# Mutating a minibinder against D,D-heptose 1,7-bisphosphate phosphatase

The target was bacterial D,D-heptose 1,7-bisphosphate phosphatase.

Target sequence: MVIENNIKRPAVFLDRDGTIIEDRGHLSRPSQVIFFTETVSALRRLNELFDLFIVTNQSGVAKGLLTMDDVGCVNGHVVSYLAECGIRITDIYVCPHDSSDNCECIKPKPYFLKKAEKEHGIDLSRSFAIGDHPHDVAFAENAGAHGIYVLTGHGMKHRHELSKEALIAAGIEAAADIICRSAAAGR

Starting binder sequence: MAEKELKEFLDRMFKRFRLPSFEKFGGIAPVLAMMDKVLLKRMTGEEREEYLRLKEAWERERR

Predicted structure:
Amino acid sequence: MVIENNIKRPAVFLDRDGTIIEDRGHLSRPSQVIFFTETVSALRRLNELFDLFIVTNQSGVAKGLLTMDDVGCVNGHVVSYLAECGIRITDIYVCPHDSSDNCECIKPKPYFLKKAEKEHGIDLSRSFAIGDHPHDVAFAENAGAHGIYVLTGHGMKHRHELSKEALIAAGIEAAADIICRSAAAGR
Amino acid sequence: MAEKELKEFLDRMFKRFRLPSFEKFGGIAPVLAMMDKVLLKRMTGEEREEYLRLKEAWERERR
Repeated sequence: MVIENNIKRPAVFLDRDGTIIEDRGHLSRPSQVIFFTETVSALRRLNELFDLFIVTNQSGVAKGLLTMDDVGCVNGHVVSYLAECGIRITDIYVCPHDSSDNCECIKPKPYFLKKAEKEHGIDLSRSFAIGDHPHDVAFAENAGAHGIYVLTGHGMKHRHELSKEALIAAGIEAAADIICRSAAAGR
Repeated sequence: MAEKELKEFLDRMFKRFRLPSFEKFGGIAPVLAMMDKVLLKRMTGEEREEYLRLKEAWERERR
């Protein structure tokens, strides 16, 4: 049997709060999760072409407002719900640190992109990250992936901080439109 | 020990369901709630029997 060690897959790296679910502060319980209306349809379309990941900064843990168990419980609800809708999340990466902790994993540091590349065989040059903060775009660009900024969550508030070249979408469905058109053109 | 056997079972089931590692979702208690609410209906009869046996053994050891 021949195993191909260099097969690489394109991926979409999703911020959680403000991108696929409403940003309601430091979520600690499944009952607090509210999906955007278009999340399921957008993620189904993306999952036909891409492996999907969640990458989330959860500074509430470092601040003592959340535990890692709280974060895991909310993430389990999100992933389980999406799985029942036919959407597979390949992995979840959580940074539990505050920005002052000088950790290696907080976005926009590309740590989790490189980890996904190694652990899951991801082709970062054909991959995208979607999020509602400028650090989500820089996160992608710092590893040679492509950033899509969304105006949901905190996106309107921080839009002026983006470079003029940034790809901006109204929300997750519009981001999926951009990504899926990009994939079709490269075929 | 019952916890080790339960963790091995959870690892197999999460892999079968194509989910991230169960360890990404908190401690065992939250993961069992996820199993009970969402994943139990996706198990075969044999998997359900093994799950319930392992869960009971783990709960017994914690008393």

The complexes were all modeled, and every binding outcome was predicted from them rather than measured.

## Design 1: R18->A

The R18->A variant was predicted to bind better than the starting binder, which was the first template. In the binder's loop, R18 had made a backbone hydrogen bond to target R88 and lain against it, putting two positive charges close together. Alanine gave up the packing but kept the hydrogen bond, and binder P30 gained a contact with target D69. Relief of charge repulsion was a plausible explanation, at least in this sequence background. This design became the template.

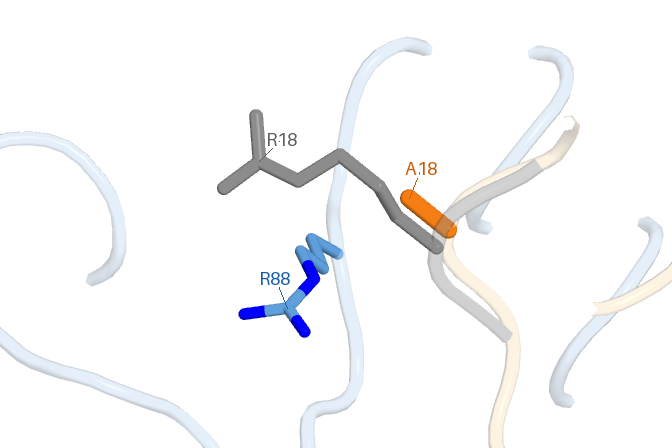
R18->A beside target R88, with the old side chain in gray, the new one in orange and the target in blue. Only one of the repeated predictions is pictured each time, with dashes for its possible hydrogen bonds; the text follows the consensus of the predictions, so the two can differ.

## Design 2: K24->A

Following K24->A, the binder was expected to hold the target far less tightly. From the loop, K24 had formed a salt bridge with target D91 and a hydrogen bond to the backbone of target I92, a strand residue. Alanine, short and uncharged, only grazed them, which probably accounted for the drop. Binder P20 picked up target I89 and T90, while binder G27 and P30 let go of target D69 and C73, respectively. The template kept K24.

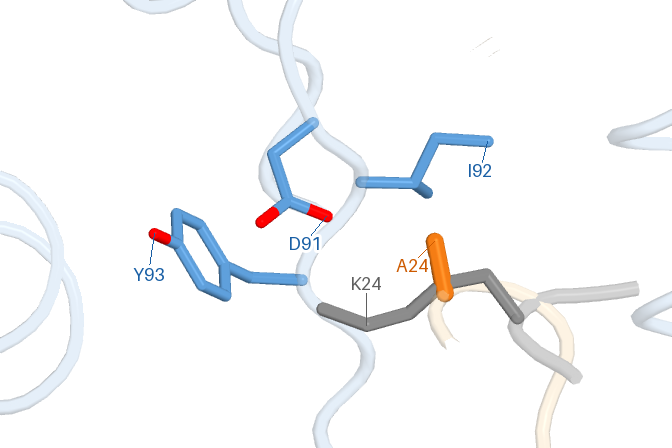
K24->A with target D91, I92 and Y93.

## Design 3: M35->F

Against the template, M35->F was predicted to make a far better binder. M35, in the binder's second helix, had made no lasting contact, whereas phenylalanine settled against G76, V79 and S80 on a target helix. Glycine leaves a helix surface open, and a broad, flat ring probably suited that spot. Neighboring binder M34 also gained packing against target C73 and H77 and a backbone hydrogen bond to target S80, although binder G27 and P30 lost their contacts with target D69. The new template carried A18 and F35.

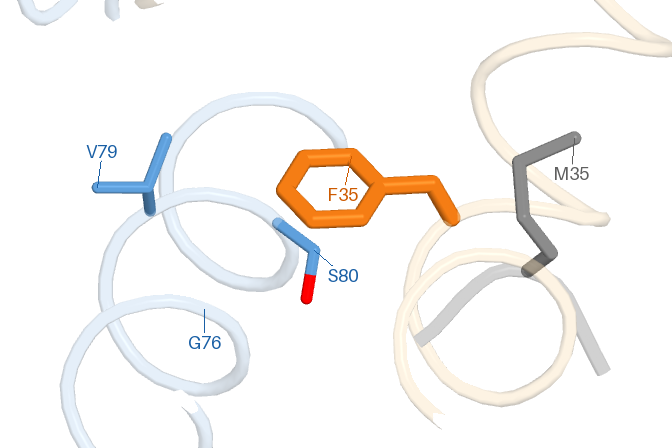
M35->F with target G76, V79 and S80.

## Design 4: F25->N

The prediction classed F25->N as strongly affinity-reducing. The ring of F25 had reached from the binder's loop to target N75, G76, V79 and I92, spanning helix and strand. With asparagine, the binder could not be placed reliably on the target. A small polar amide was presumably a poor match for the valine and isoleucine there, and the mutation was dropped.

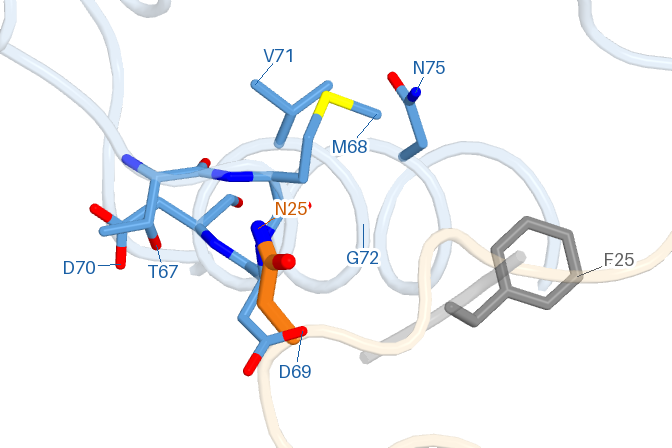
F25->N, superimposed on the template's pose, with target T67, M68, D69, D70, V71, G72 and N75.

## Design 5: F35->V

As for the F35->V variant, its modeled binding was much worse. Valine kept none of the ring's steady contacts with target G76, V79 and S80, apparently being too short to reach from the second helix. Binder M34 came away from target C73 and H77, and binder P30 from target C73. A backbone hydrogen bond from binder G27 to target D69 and a salt bridge from binder K41 to target E84 did not compensate. F35 stayed.

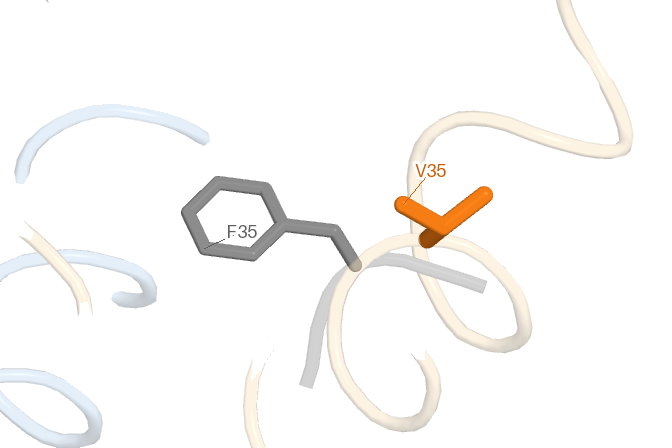
F35->V, with the template superimposed on the variant's pose.

## Design 6: A18->Y

After A18->Y, the binder was predicted to bind much less tightly. A18 had only brushed target R88 and I89 in this template, and the tyrosine variant gave no trustworthy binding arrangement. A bulky, rigid ring may have been hard to accommodate in this part of the loop, but alanine's sparse contacts did not explain the loss. The template was unchanged.

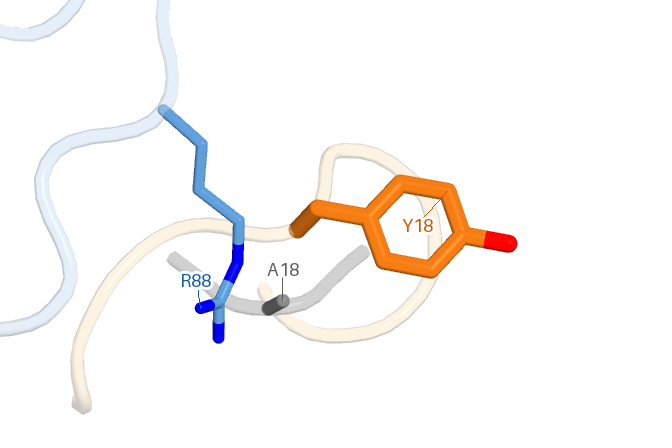
A18->Y beside target R88.

## Design 7: P20->E

Relative to the template, P20->E left a far poorer binder in the prediction. P20 had rested against target V79, I89 and D91, and with glutamate the binder's placement became uncertain. Proline restrains a loop and offers a small nonpolar surface. Glutamate would have removed both features and brought a negative charge near target D91, any of which could have hurt. P20 was retained.

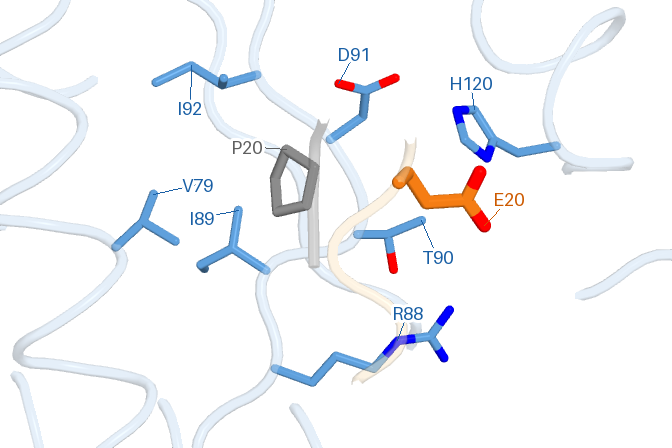
P20->E, overlaid on the template's pose, with target V79, R88, I89, T90, D91, I92 and H120.

## Design 8: K24->L

K24->L was computed to reduce affinity sharply. Lysine's salt bridge to target D91 and hydrogen bond to the target I92 backbone gave way to glancing contacts with target G72 and D91, and binder P20 lost its packing against D91 too. Leucine offered plenty of hydrocarbon, so the missing ingredient was probably the charged amino group. The mutation was not kept.

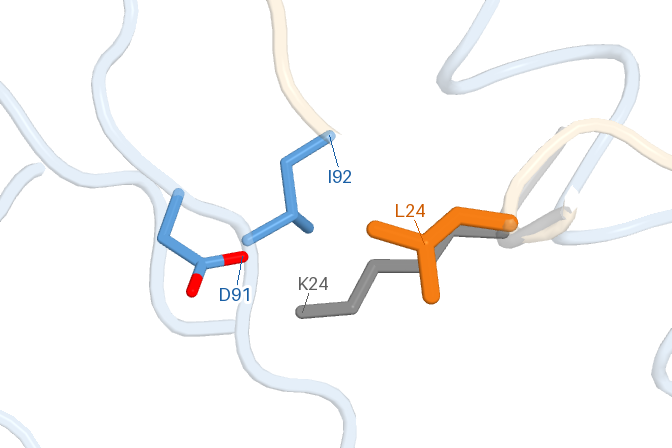
K24->L with target D91 and I92.

## Design 9: F25->S

The F25->S variant came out of the modeling as a much weaker binder. Where phenylalanine had covered target N75, G76, V79 and I92, serine yielded no dependable complex to inspect. Its short, polar side chain most likely left the loop with too little nonpolar surface to lay against that patch. The template kept F25.

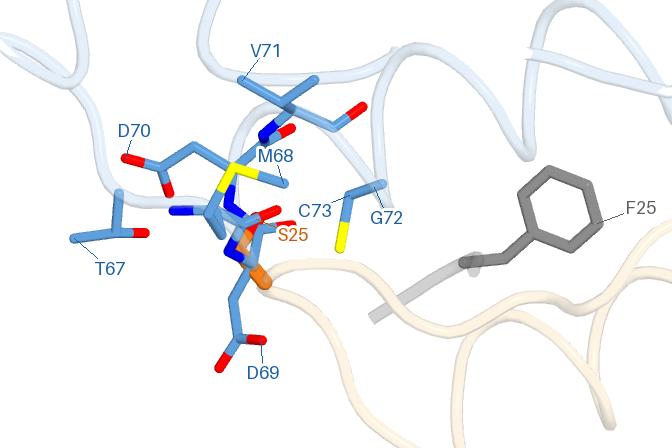
F25->S, placed on the template's pose, with target T67, M68, D69, D70, V71, G72 and C73.

## Design 10: F25->L

Following F25->L, predicted binding was far weaker. Leucine preserved the hydrophobic character of the residue facing target N75, G76, V79 and I92, yet the binder had no well-defined position. This suggested that being nonpolar was not enough, and that the site favored the reach and flat shape of the phenyl ring. Leucine was not carried forward.

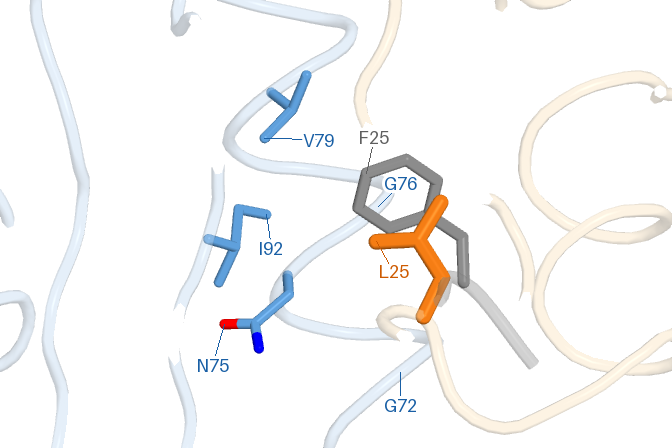
F25->L with target G72, N75, G76, V79 and I92.

## Design 11: F35->L

Compared with the template, F35->L was predicted to give a much poorer binder. Leucine did not sustain the ring's packing against target G76, V79 and S80, and binder M34 lost target C73 and H77 along with its backbone hydrogen bond to S80. Binder G27 and P30 regained target D69, much as when this position held methionine. The ring therefore seemed to affect how the second helix sat on the target, and it remained in the template.

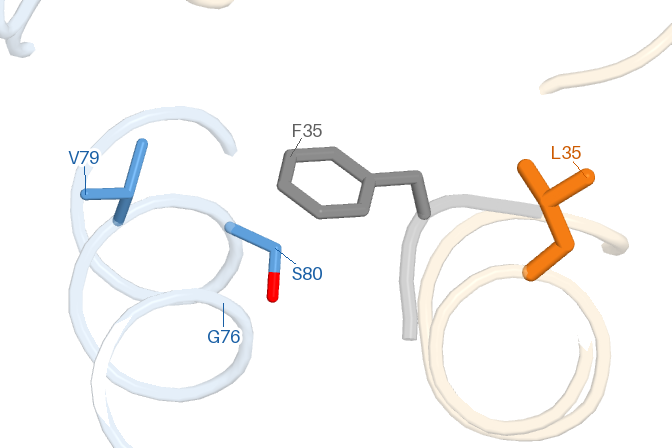
F35->L with target G76, V79 and S80.

## Design 12: K24->F

The modeling marked K24->F as heavily affinity-reducing. No reliable arrangement emerged, so there were no new contacts to read. A phenyl ring could neither pair with the charge of target D91 nor donate a hydrogen bond to the target I92 backbone, and its bulk apparently offered nothing in exchange. K24 stayed.

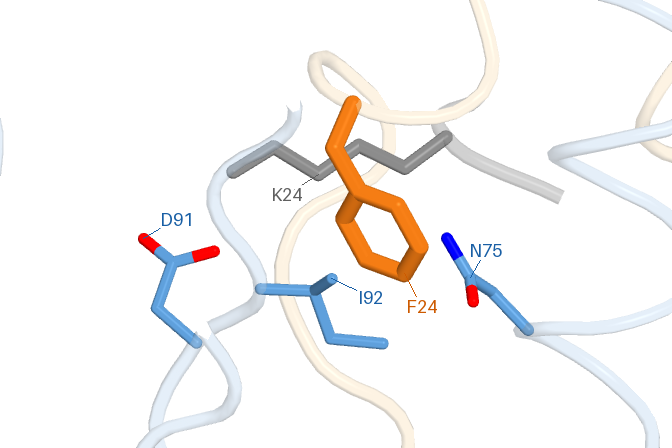
K24->F with target N75, D91 and I92.

## Design 13: F25->W

For the F25->W variant, the prediction was far worse binding. Tryptophan kept an aromatic ring at the loop position that had met target N75, G76, V79 and I92, but the binder could not be seated with any certainty. The larger indole may not have fitted. Taken with asparagine, serine and leucine, this pointed to a site closely matched to phenylalanine, which was retained.

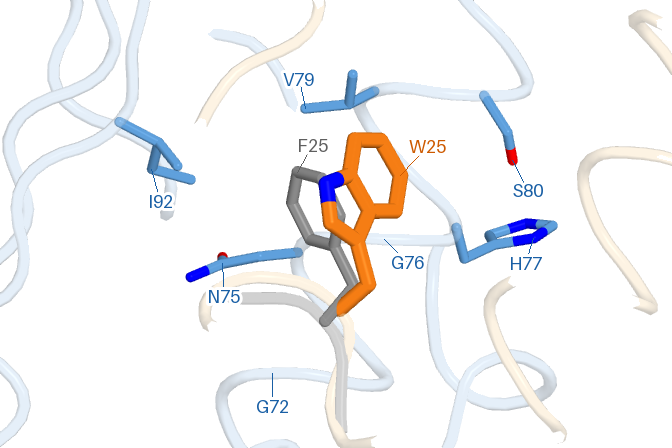
F25->W, superimposed on the template's pose, with target G72, N75, G76, H77, V79, S80 and I92.

## Design 14: K24->I

With K24->I, the binder was expected to bind less tightly. Isoleucine merely skimmed target G72 and I92, replacing neither the salt bridge to target D91 nor the hydrogen bond to the I92 backbone. The penalty was smaller than with leucine, although the contacts gave no firm reason for that. The template stood.

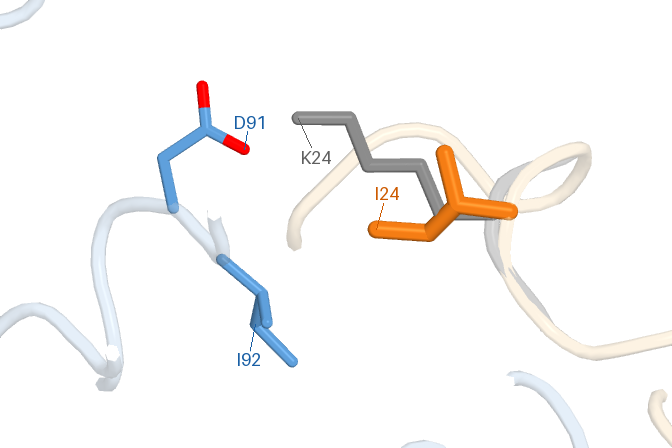
K24->I with target D91 and I92.

## Design 15: A18->R

Against the template, A18->R was predicted to produce a better binder. Alanine had been only lightly touching target R88 and I89. Arginine restored the backbone hydrogen bond to target R88 and the packing against it, despite the nearby like charge.

This reversed the first mutation, yet both steps were favored. With M35 in the binder, alanine had kept the hydrogen bond, whereas with F35 it had not. Recovering that bond may therefore have outweighed the repulsion here. This design became the template.

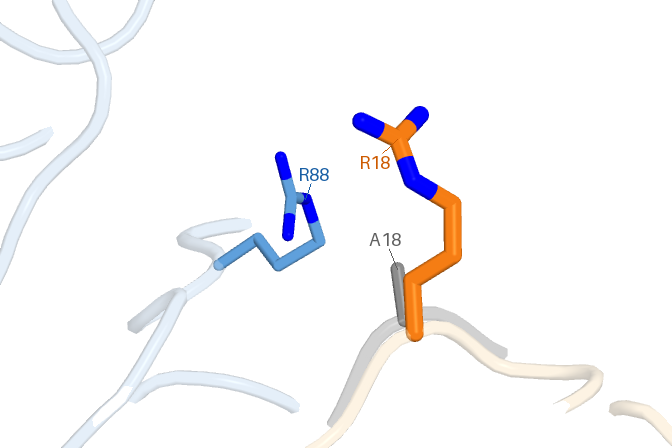
A18->R beside target R88.

## Design 16: K24->V

K24->V registered as affinity-reducing in the prediction. Valine made only a faint contact with target G72 in place of lysine's polar bonds to target D91 and I92, and binder R18 lost its backbone hydrogen bond to target R88. As with every other replacement at this loop position, the absent amino group was the likely cause. The template kept K24.

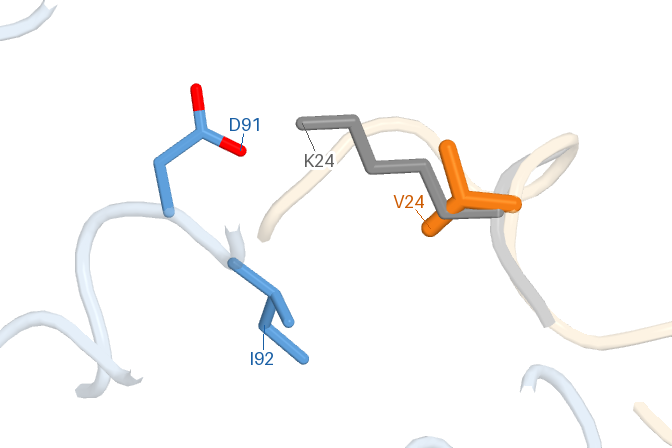
K24->V with target D91 and I92.

## Design 17: M34->G

The M34->G variant was predicted to bind far worse. From the second helix, M34 had lain across target C73, G76 and H77 and made a backbone hydrogen bond to target S80. With glycine, the binding geometry was unresolved. Glycine removes the side chain and also tends to destabilize helices, and this design could not separate the two effects. M34 was kept.

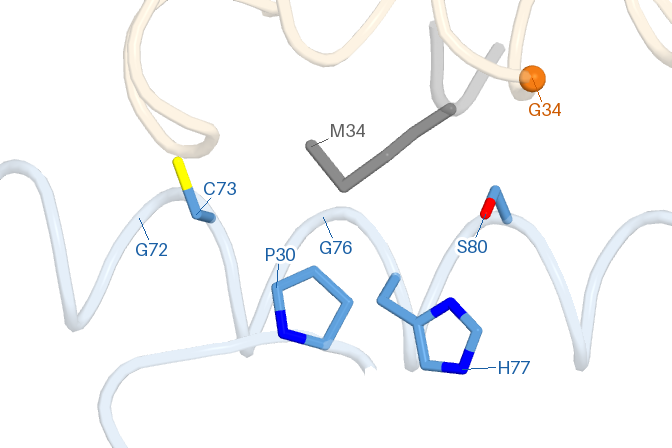
M34->G with target residues P30, G72, C73, G76, H77 and S80.

## The final binder: M35->F

The best design overall was design 15, predicted to bind far better than the starting binder through a confidently modeled interface. Because position 18 had returned to arginine, M35->F was its only net mutation.

Final binder sequence: MAEKELKEFLDRMFKRFRLPSFEKFGGIAPVLAMFDKVLLKRMTGEEREEYLRLKEAWERERR

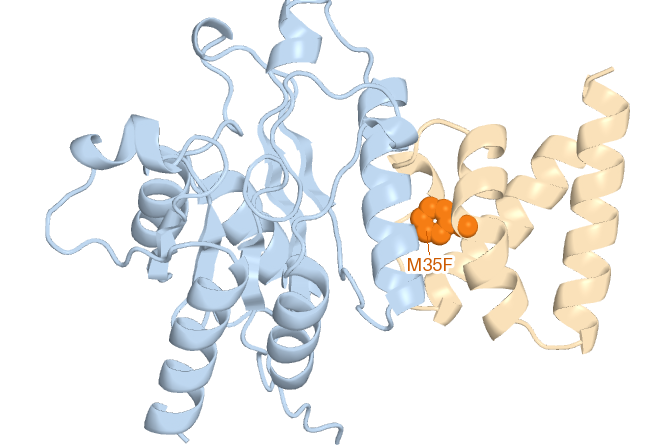
The final complex, with the target in pale blue, the binder in pale orange and the side chain changed by M35->F as orange spheres.

## What the target wanted from a binder

The predictions favored nonpolar packing around target G76 and V79, supplied by phenylalanines at binder positions 25 and 35. Methionine at binder position 34 extended that surface to target C73 and H77. In the binder's loop, they favored proline at 20 against target D91 and I92, and lysine at 24 to pair with D91 and hydrogen-bond to the I92 backbone. Arginine was preferred to alanine at binder position 18 only once F35 was present, so a nearby like charge was worth judging afresh after a change elsewhere.

The final model also placed binder P30 against target C73 and binder V38 against target A83 and E84, with binder R42 hydrogen-bonded to the A83 backbone, though these positions were never mutated.

On the binder, the predictions argued against nonpolar replacements for K24, aliphatic side chains at 35, and smaller, polar or larger substitutes for F25. They likewise disfavored tyrosine at 18, glutamate at 20 and glycine at 34.